Biochemist: What are we starting from?

Structural biologist: A nanobody directed at the molybdopterin synthase catalytic subunit from Desulfobacterales, with each chain numbered sequentially.

Target: MDQNRLINQIKTSADYDRVGMILTHHGVVRATSRDGRPVSGVRLEVNRDRIDEIIDTEKQQPGIVEILVEITETTELAVGDDIMLIAVAGDFRENVLDCMARMIDAVKKRVTAKTEYYE

Starting nanobody: QVQLVESGGGLVQPGGSLRLSCAASGSNFSINRMGWYRQAPGKQRELVAHIDSDGSTNYADSVKGRFTISRDNAKNTVYLQMNSLKPEDTAVYYCNERLYYSLPGGGIIIGSILSWGQGTQVTVSS

A model of the two together, with the target as the first chain:
């Protein structure tokens, strides 16, 4: 995944003159689970229609100009593989940081279902 | 700037047909997802159908088998063929364009709705 592609897409927006900050999130498969178990891989299920809903909801928040999500089509992922990119463009730091936090949380809760494989 | 102009709405009897058109200008029409939404009085705007750049379509359950979305990239136009119309189809119909495209290496980029049309009224009544 190439975050520069998302940034360049934002720069072509008609509303780019409203943008003061672009923040990117790059999700990857980690070698350990949250509880410290060694991970050998991940099976990923994605509901893309929920991404549309989340973007539309978060785009309505103050100061948000554009939100882009790139997500893998691969269902079986190895450690170090890319899961997703999120780019948030907005006017001020506070608005962009808050939006990214909500985007990450919403995607993890409503869009992706991960099954970790352990060593 | 993207501008979307709907046409083809009107009054029709139950069981009748209408064909909506949405002409786009100033956009990357051929790569983006195009969609039709509708809003009945006192209700939220809802998805009717969308069509991707590769021709893939999605329909709301309430219109499956009766409505057909299509696109003509040479004319920068998206269509909604509406057959077997019912009174519950009465609404203002809106066209939109969403940043939504496939990457050569796999993966999909999904963005916001770039533009909405002004809407066209569809009324299904005896």
């Amino acid at each position: 995944m190439d975050q520069n592609r998302l940034i360049n897409q934002i720069k072509t927006s008609a509303d780019y003159d409203r943008v003061g900050m672009i923040l990117t999130h790059h999700g990857v498969v980690r070698a350990t689970s949250r509880d410290g178990r060694p991970v050998s891989g991940v099976r990923l299920e994605v509901n893309r229609d929920r991404i549309d809903e989340i973007i539309d909801t978060e785009k309505q928040q103050p100061g948000i100009v554009e939100i882009l999500v790139e997500i893998t089509e691969t269902t079986e992922l190895a450690v170090g593989d890319d899961i997703m990119l999120i780019a948030v463009a907005g006017d001020f730091r506070e608005n962009v940081l808050d939006c990214m936090a909500r985007m990450i949380d919403a995607v993890k809760k409503r869009v992706t279902a991960k099954t970790e494989y352990y060593e | 700037q993207v501008q979307l102009v709907e046409s083809g709405g009107g009054l029709v009897q139950p069981g009748g047909s209408l064909r909506l058109s949405c002409a786009a200008s100033g956009s990357n029409f051929s790569i983006n997802r195009m969609g039709w939404y509708r809003q009945a009085p006192g209700k939220q705007r809802e998805l009717v159908a969308h069509i991707d750049s590769d021709g893939s379509t999605n329909y709301a359950d309430s219109v499956k088998g009766r409505f057909t979305i299509s696109r003509d990239n040479a004319k920068n136009t998206v269509y909604l063929q509406m057959n077997s119309l019912k009174p519950e189809d009465t609404a203002v119909y809106y066209c939109n364009e969403r940043l939504y495209y496939s990457l050569p290496g796999g993966g999909i980029i999904i963005g916001s709705i770039l533009s909405w049309g002004q809407g066209t009224q569809v009324t299904v009544s005896s």

All structures and binding effects here are computed, and would need testing at the bench.

Biochemist: How does it sit?

Structural biologist: Mostly through CDR3, which runs along a target strand. Nanobody Ile108 and Ile110 form backbone hydrogen bonds with target Ile71 and Val69. On a neighboring helix, target Asp52 and Asp56 form salt bridges with nanobody Arg33 and Arg98, respectively.

Biochemist: The first candidate combines p.Arg33Phe in CDR1 with p.Ile110Phe in CDR3. Besides that salt bridge, what is at stake?

Structural biologist: Ile110 rests against target Ile51 and Ile55. The pair is predicted to impair binding severely, and no reliable pose emerges. Lost charge pairing or an oversized ring could be responsible.

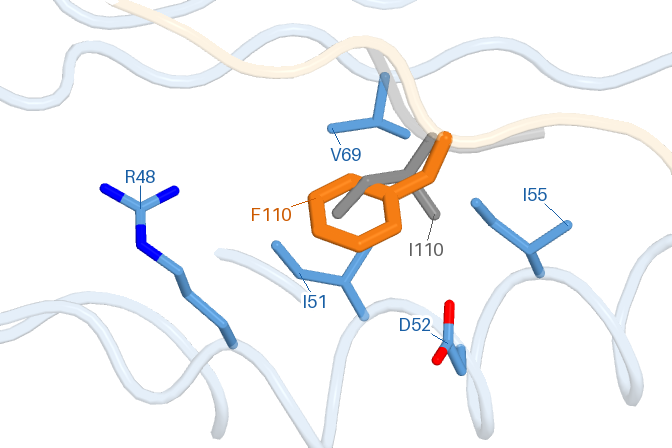
Position 110 with p.Ile110Phe near target Ile51, Ile55 and Val69; close-ups show old side chains gray, new ones orange and target residues blue. Only one of the repeated predictions is pictured each time, with dashes for its possible hydrogen bonds; a bond that most other predictions lack is treated as absent in the text.

Biochemist: What about p.Gly111Leu, also in CDR3?

Structural biologist: Gly111 grazes target Ile55 and Glu66 through Leu68. This candidate is far less likely to bind, by the model, and cannot be placed with confidence. There is probably too little room for leucine.

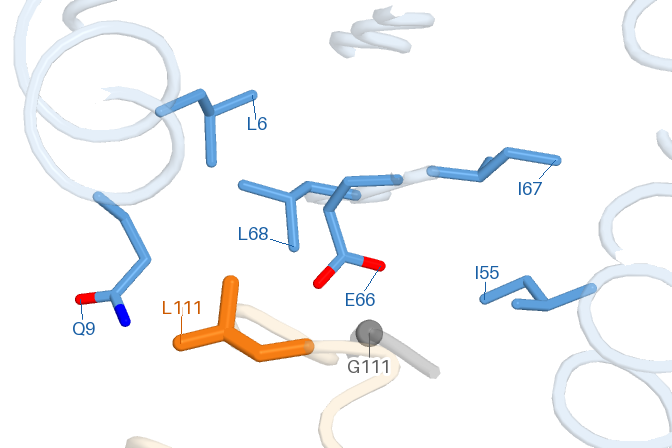
The p.Gly111Leu site with target Ile55, Glu66, Ile67 and Leu68.

Biochemist: And p.Leu114Ile, near the loop's end?

Structural biologist: Leu114 only brushes target Glu66. Predicted binding is essentially unchanged. Isoleucine makes no lasting contact, suggesting little depends on this side chain. The starting design remains the parent.

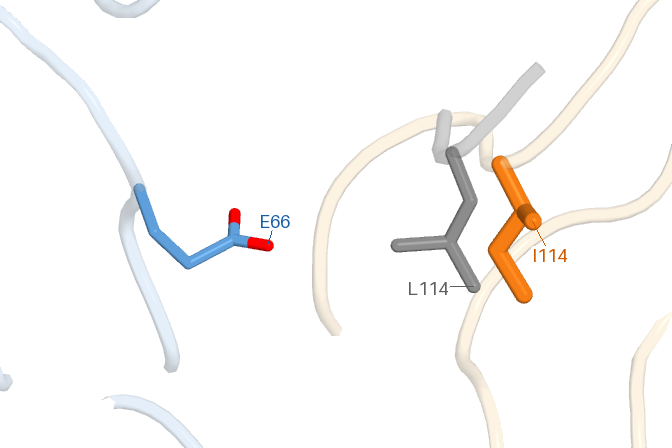
The p.Leu114Ile site beside target Glu66.

Biochemist: Suppose p.Asn58Leu in CDR2 accompanies p.Gly111Lys.

Structural biologist: Asn58 lightly touches target Asp49, and Gly111 lies along the strand. The combination is computed to be strongly unfavorable, with no dependable pose. Crowding at 111 would fit the leucine result, though position 58 may contribute.

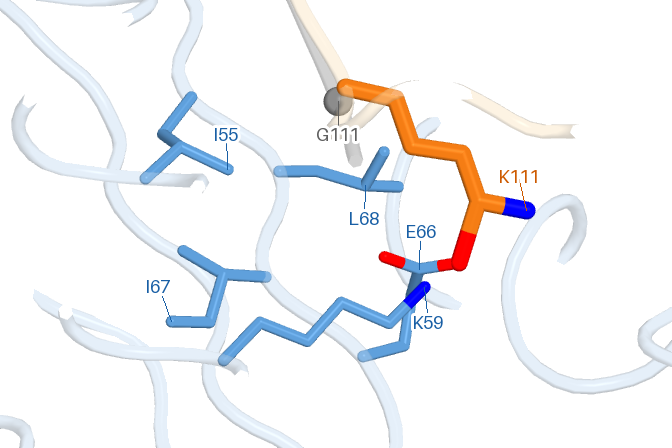
The p.Gly111Lys site with target Ile55, Lys59, Glu66 and Leu68.

Biochemist: What does p.Leu99Pro do in CDR3?

Structural biologist: Leu99 leans on target Gln9. The replacement is predicted to improve binding, giving a new parent. Proline meets target Leu68 instead, and nanobody Ser112 trades its hydrogen bonds to target Lys59 and Glu66 for bonds to the Ile67 backbone. Proline's rigidity may help the loop extend its strand pairing.

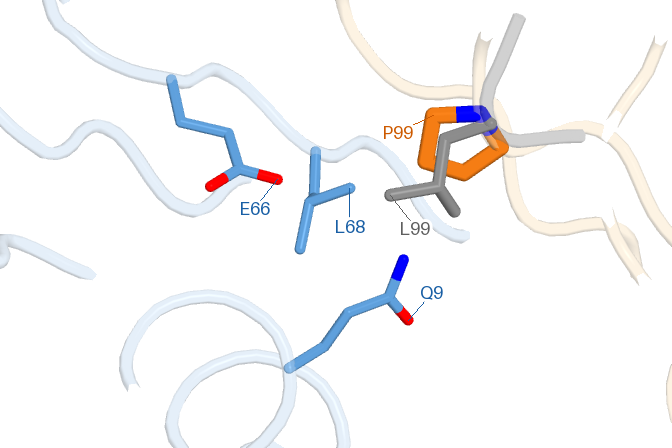
The p.Leu99Pro site with target Gln9, Glu66 and Leu68.

Biochemist: Next come p.Ser102Arg and p.Gly111Ala, both in CDR3.

Structural biologist: Ser102 skims target Glu73, while Gly111 skims Ile55, Ile67 and Leu68. By the model, this candidate is less likely to bind. Arg102 pairs with target Glu73 but approaches positive Arg48. Ala111 contacts target Leu68, which Pro99 loses. Repulsion or crowding could outweigh the new bridge.

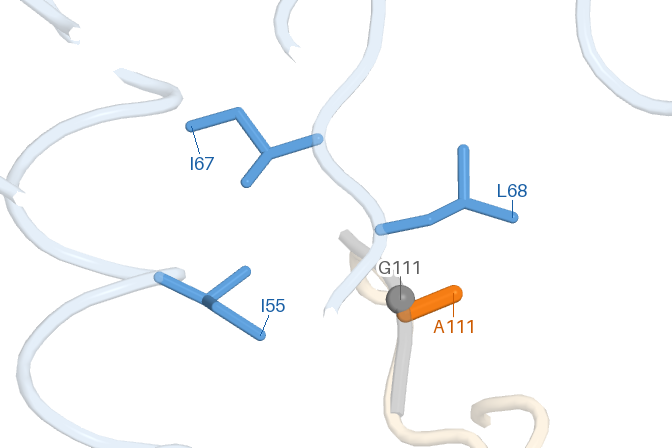
The p.Gly111Ala site with target Ile55, Ile67 and Leu68.

Biochemist: How about p.Arg98Asn with p.Gly107Leu?

Structural biologist: Arg98 touches target Asp52 and bridges to Asp56; Gly107 has faint contact with target Ile71 through Glu73. Together they are predicted to impair binding greatly, leaving the pose uncertain. Losing the salt bridge is a plausible cause, but neither replacement is isolated.

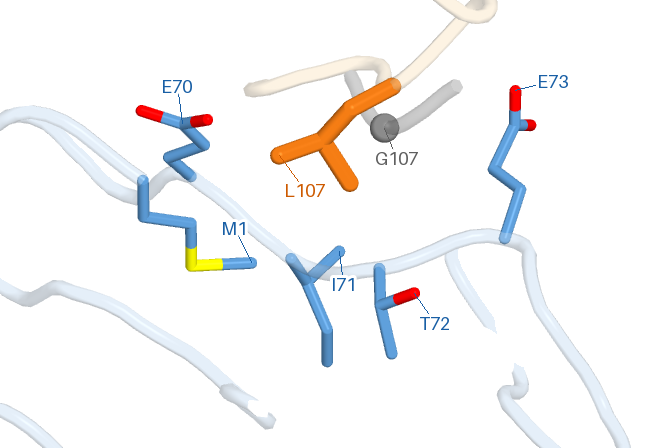
The p.Gly107Leu variant laid onto the parent's pose, near target Met1 and Glu70 through Glu73.

Biochemist: And p.Pro99Leu with p.Leu103Phe?

Structural biologist: Pro99 sits against target Leu68, and Leu103 in CDR3 against target Arg5 and Glu70. This is computed to be unfavorable. Phe103 keeps only Arg5, Leu99 returns to Gln9, and Ser112 loses its bonds to target Ile67. Undoing the proline may be explanation enough.

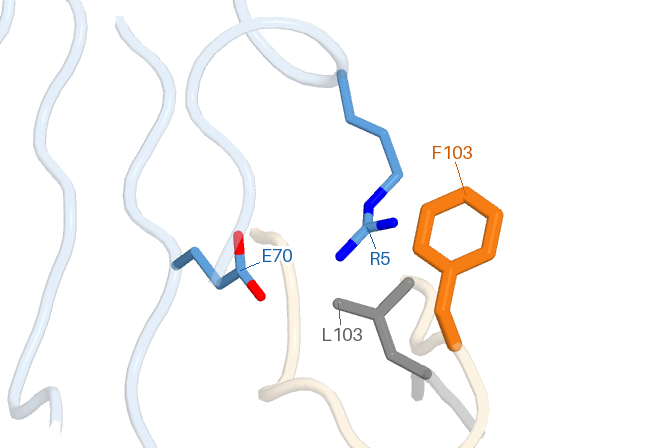
The p.Leu103Phe site with target Arg5 and Glu70.

Biochemist: What happens with p.Tyr100Arg and p.Gly107Ala?

Structural biologist: Both original CDR3 residues make only glancing contact, Tyr100 with target Arg48 and Gly107 with target Ile71 through Glu73. The candidate is more likely to bind, by the model, and becomes the parent. Arg100 bridges to target Asp49 and Asp52, while Ala107 meets Glu70. The acidic pair plausibly offsets having target Arg48 nearby, although the credit cannot be divided.

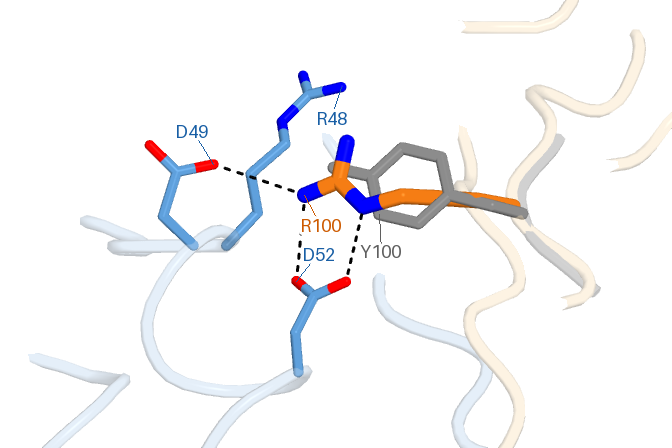
The p.Tyr100Arg site with target Arg48, Asp49 and Asp52.

Biochemist: Then p.Asn32Tyr in CDR1, alongside p.Ala107His?

Structural biologist: Asn32 has no persistent partner, and Ala107 touches target Glu70. These are computed to be favorable, and both carry forward. Tyr32 hydrogen-bonds to target Gln9. His107 lies against target Met1, Glu70 and Thr72 and hydrogen-bonds to Glu70, so its polar ring seems suited to this partly polar surface.

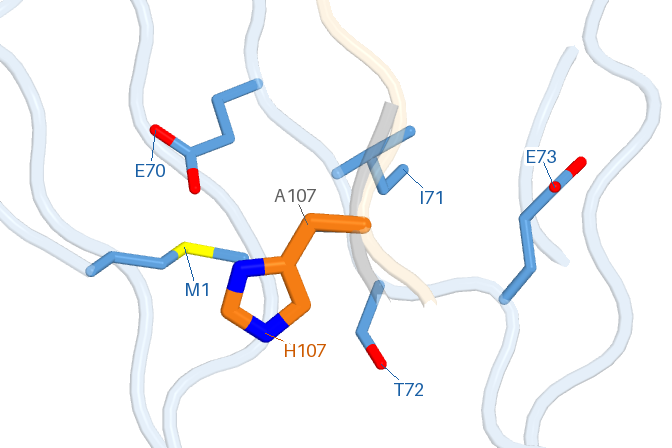
The p.Ala107His site with target Met1, Glu70 and Thr72.

Biochemist: What of p.His107Arg plus p.Ser112Leu?

Structural biologist: His107 has those three partners; Ser112 touches target Lys59 and bonds to the Ile67 backbone. The model makes this candidate much less likely to bind. Arg107 bridges to target Glu70, but loses Thr72 and nears positive Arg5. Leu112 keeps the backbone pairing but cannot offer a side-chain hydrogen bond. Either might outweigh the bridge.

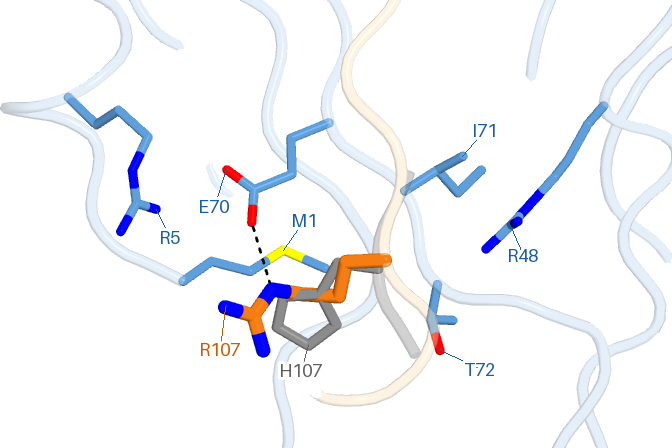
The p.His107Arg site with target Met1, Arg5, Glu70 and Thr72.

Biochemist: And p.Ser112Asn alone?

Structural biologist: Again serine's contacts with target Lys59 and Ile67 are in play. The replacement is computed to be about neutral, so the parent stays. Asparagine preserves both hydrogen bonds to Ile67, which suggests another small polar residue can serve.

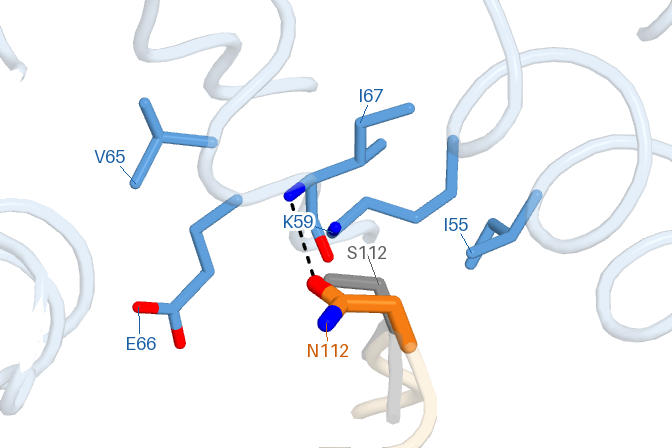
The p.Ser112Asn site with target Lys59, Glu66 and Ile67.

Biochemist: How does p.Tyr32Met fare?

Structural biologist: Tyr32 supplies the hydrogen bond to target Gln9. Binding is predicted to stay much the same, and tyrosine is retained. Methionine finds no stable contact, so that bond looks dispensable, hinting that His107 mattered more in the earlier pair.

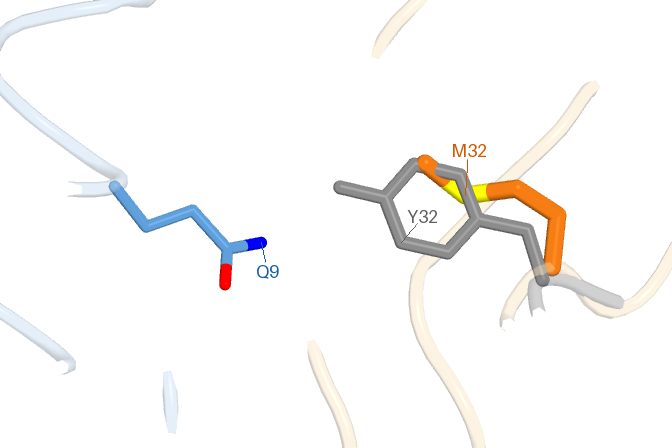
The p.Tyr32Met site beside target Gln9.

Biochemist: Consider p.Pro99Leu together with p.Arg100Tyr.

Structural biologist: Pro99 contacts target Leu68, and Arg100 engages target Asp49 and Asp52. Restoring the starting residues is predicted to impair binding sharply. Leu99 reaches both Gln9 and Leu68, but Tyr100 holds nothing steadily. The lost salt bridges probably compound the loss of proline.

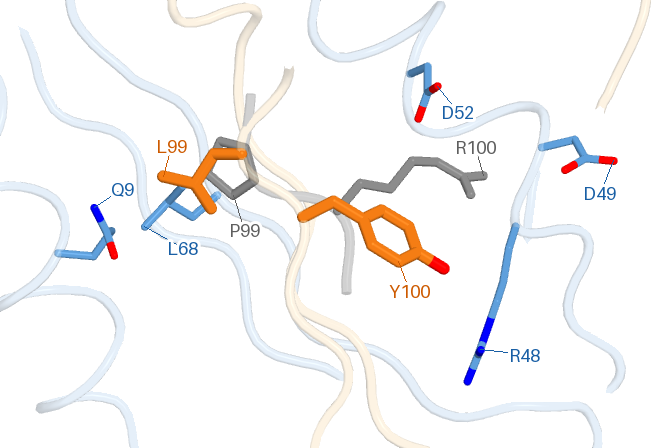
The p.Pro99Leu and p.Arg100Tyr sites with target Gln9, Arg48, Asp49, Asp52 and Leu68.

Biochemist: What about p.Gly106Tyr with p.Ile108Ala in CDR3?

Structural biologist: Gly106 pairs with the target Glu73 backbone. Ile108 pairs with target Ile71 and nestles against Arg48 and Glu73. The result is computed to be very unfavorable. Yet both positions keep those partners, so their contacts don't explain it. Alanine may bury too little surface, or the loop may need glycine's flexibility.

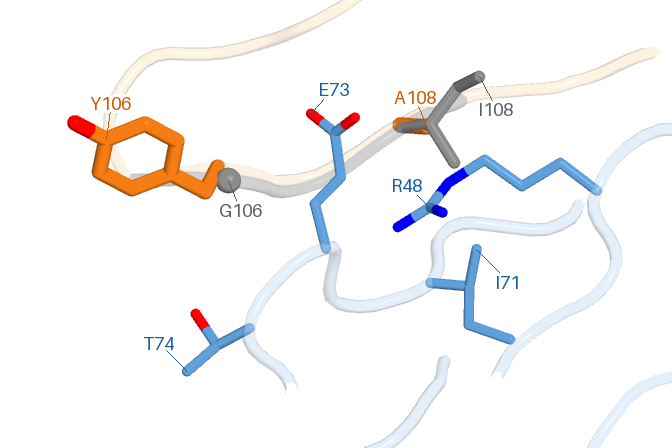
The p.Ile108Ala and p.Gly106Tyr sites with target Arg48, Ile71, Glu73 and Thr74.

Biochemist: And p.Ile108Asp by itself?

Structural biologist: Here too, isoleucine starts against target Arg48 and Glu73. This candidate is far less likely to bind, by the model. Aspartate keeps the backbone bond and bridges to Arg48, but sits close to negative Glu73. Taken with alanine, this suggests the position needs nonpolar bulk, with repulsion perhaps adding to the cost.

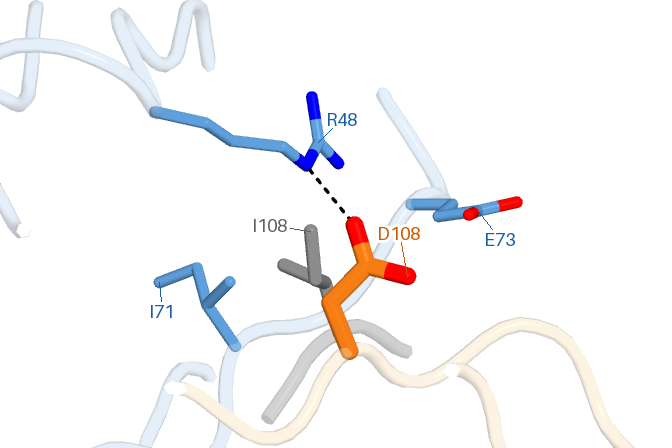
The p.Ile108Asp site with target Arg48, Ile71 and Glu73.

Biochemist: What does p.Pro99Tyr bring?

Structural biologist: Pro99 rests on target Leu68. The replacement is predicted to impair binding. Tyrosine touches both Leu68 and Gln9, but Ser112 loses its bonds to target Ile67. As with leucine, this points to proline shaping the loop more than supplying contact.

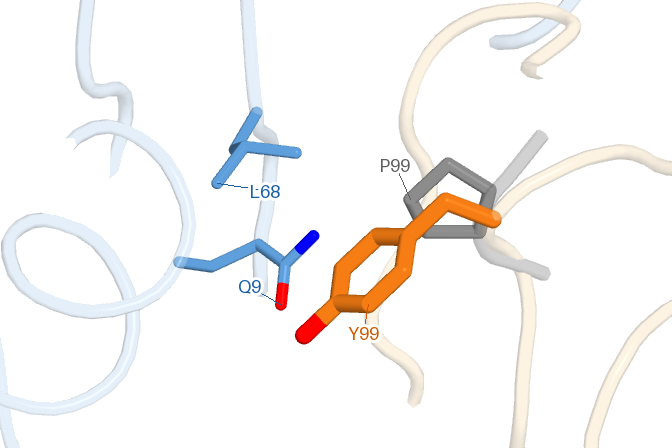
The p.Pro99Tyr site with target Gln9 and Leu68.

Biochemist: Which design comes out best overall?

Structural biologist: The parent carrying p.Asn32Tyr, p.Leu99Pro, p.Tyr100Arg and p.Gly107His. It is much more likely to bind than the starting design, by the model, and its interface is confidently predicted.

Final nanobody: QVQLVESGGGLVQPGGSLRLSCAASGSNFSIYRMGWYRQAPGKQRELVAHIDSDGSTNYADSVKGRFTISRDNAKNTVYLQMNSLKPEDTAVYYCNERPRYSLPGGHIIIGSILSWGQGTQVTVSS

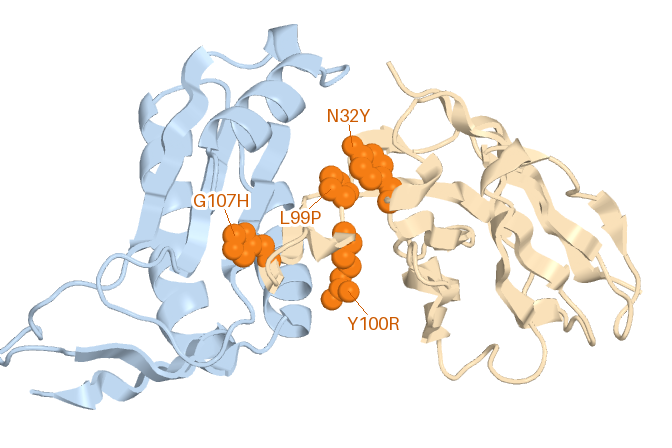
The whole final complex, with the target pale blue, the nanobody pale orange and side chains that differ from the start as orange spheres.

Biochemist: So what does this target want from a binder?

Structural biologist: The predictions favor a CDR3 whose backbone, at 106, 108, 110 and 112, pairs with target Glu73, Ile71, Val69 and Ile67. They favor proline at 99, nonpolar bulk at 108, glycine at 111, a small polar residue at 112, and histidine at 107 facing target Glu70. Arginines at 33, 98 and 100 meet the target's acidic helix, and Ile110 covers its nonpolar residues, though none of these four was changed alone. Positions 32 and 114 appear tolerant.

The predictions argue against side chains at 111, bulky ones especially, and against adding a charge where it meets both a partner and a like charge, as at 102, 107 and 108. Arg100 is the exception, perhaps because it has two acidic partners to set against one positive neighbor.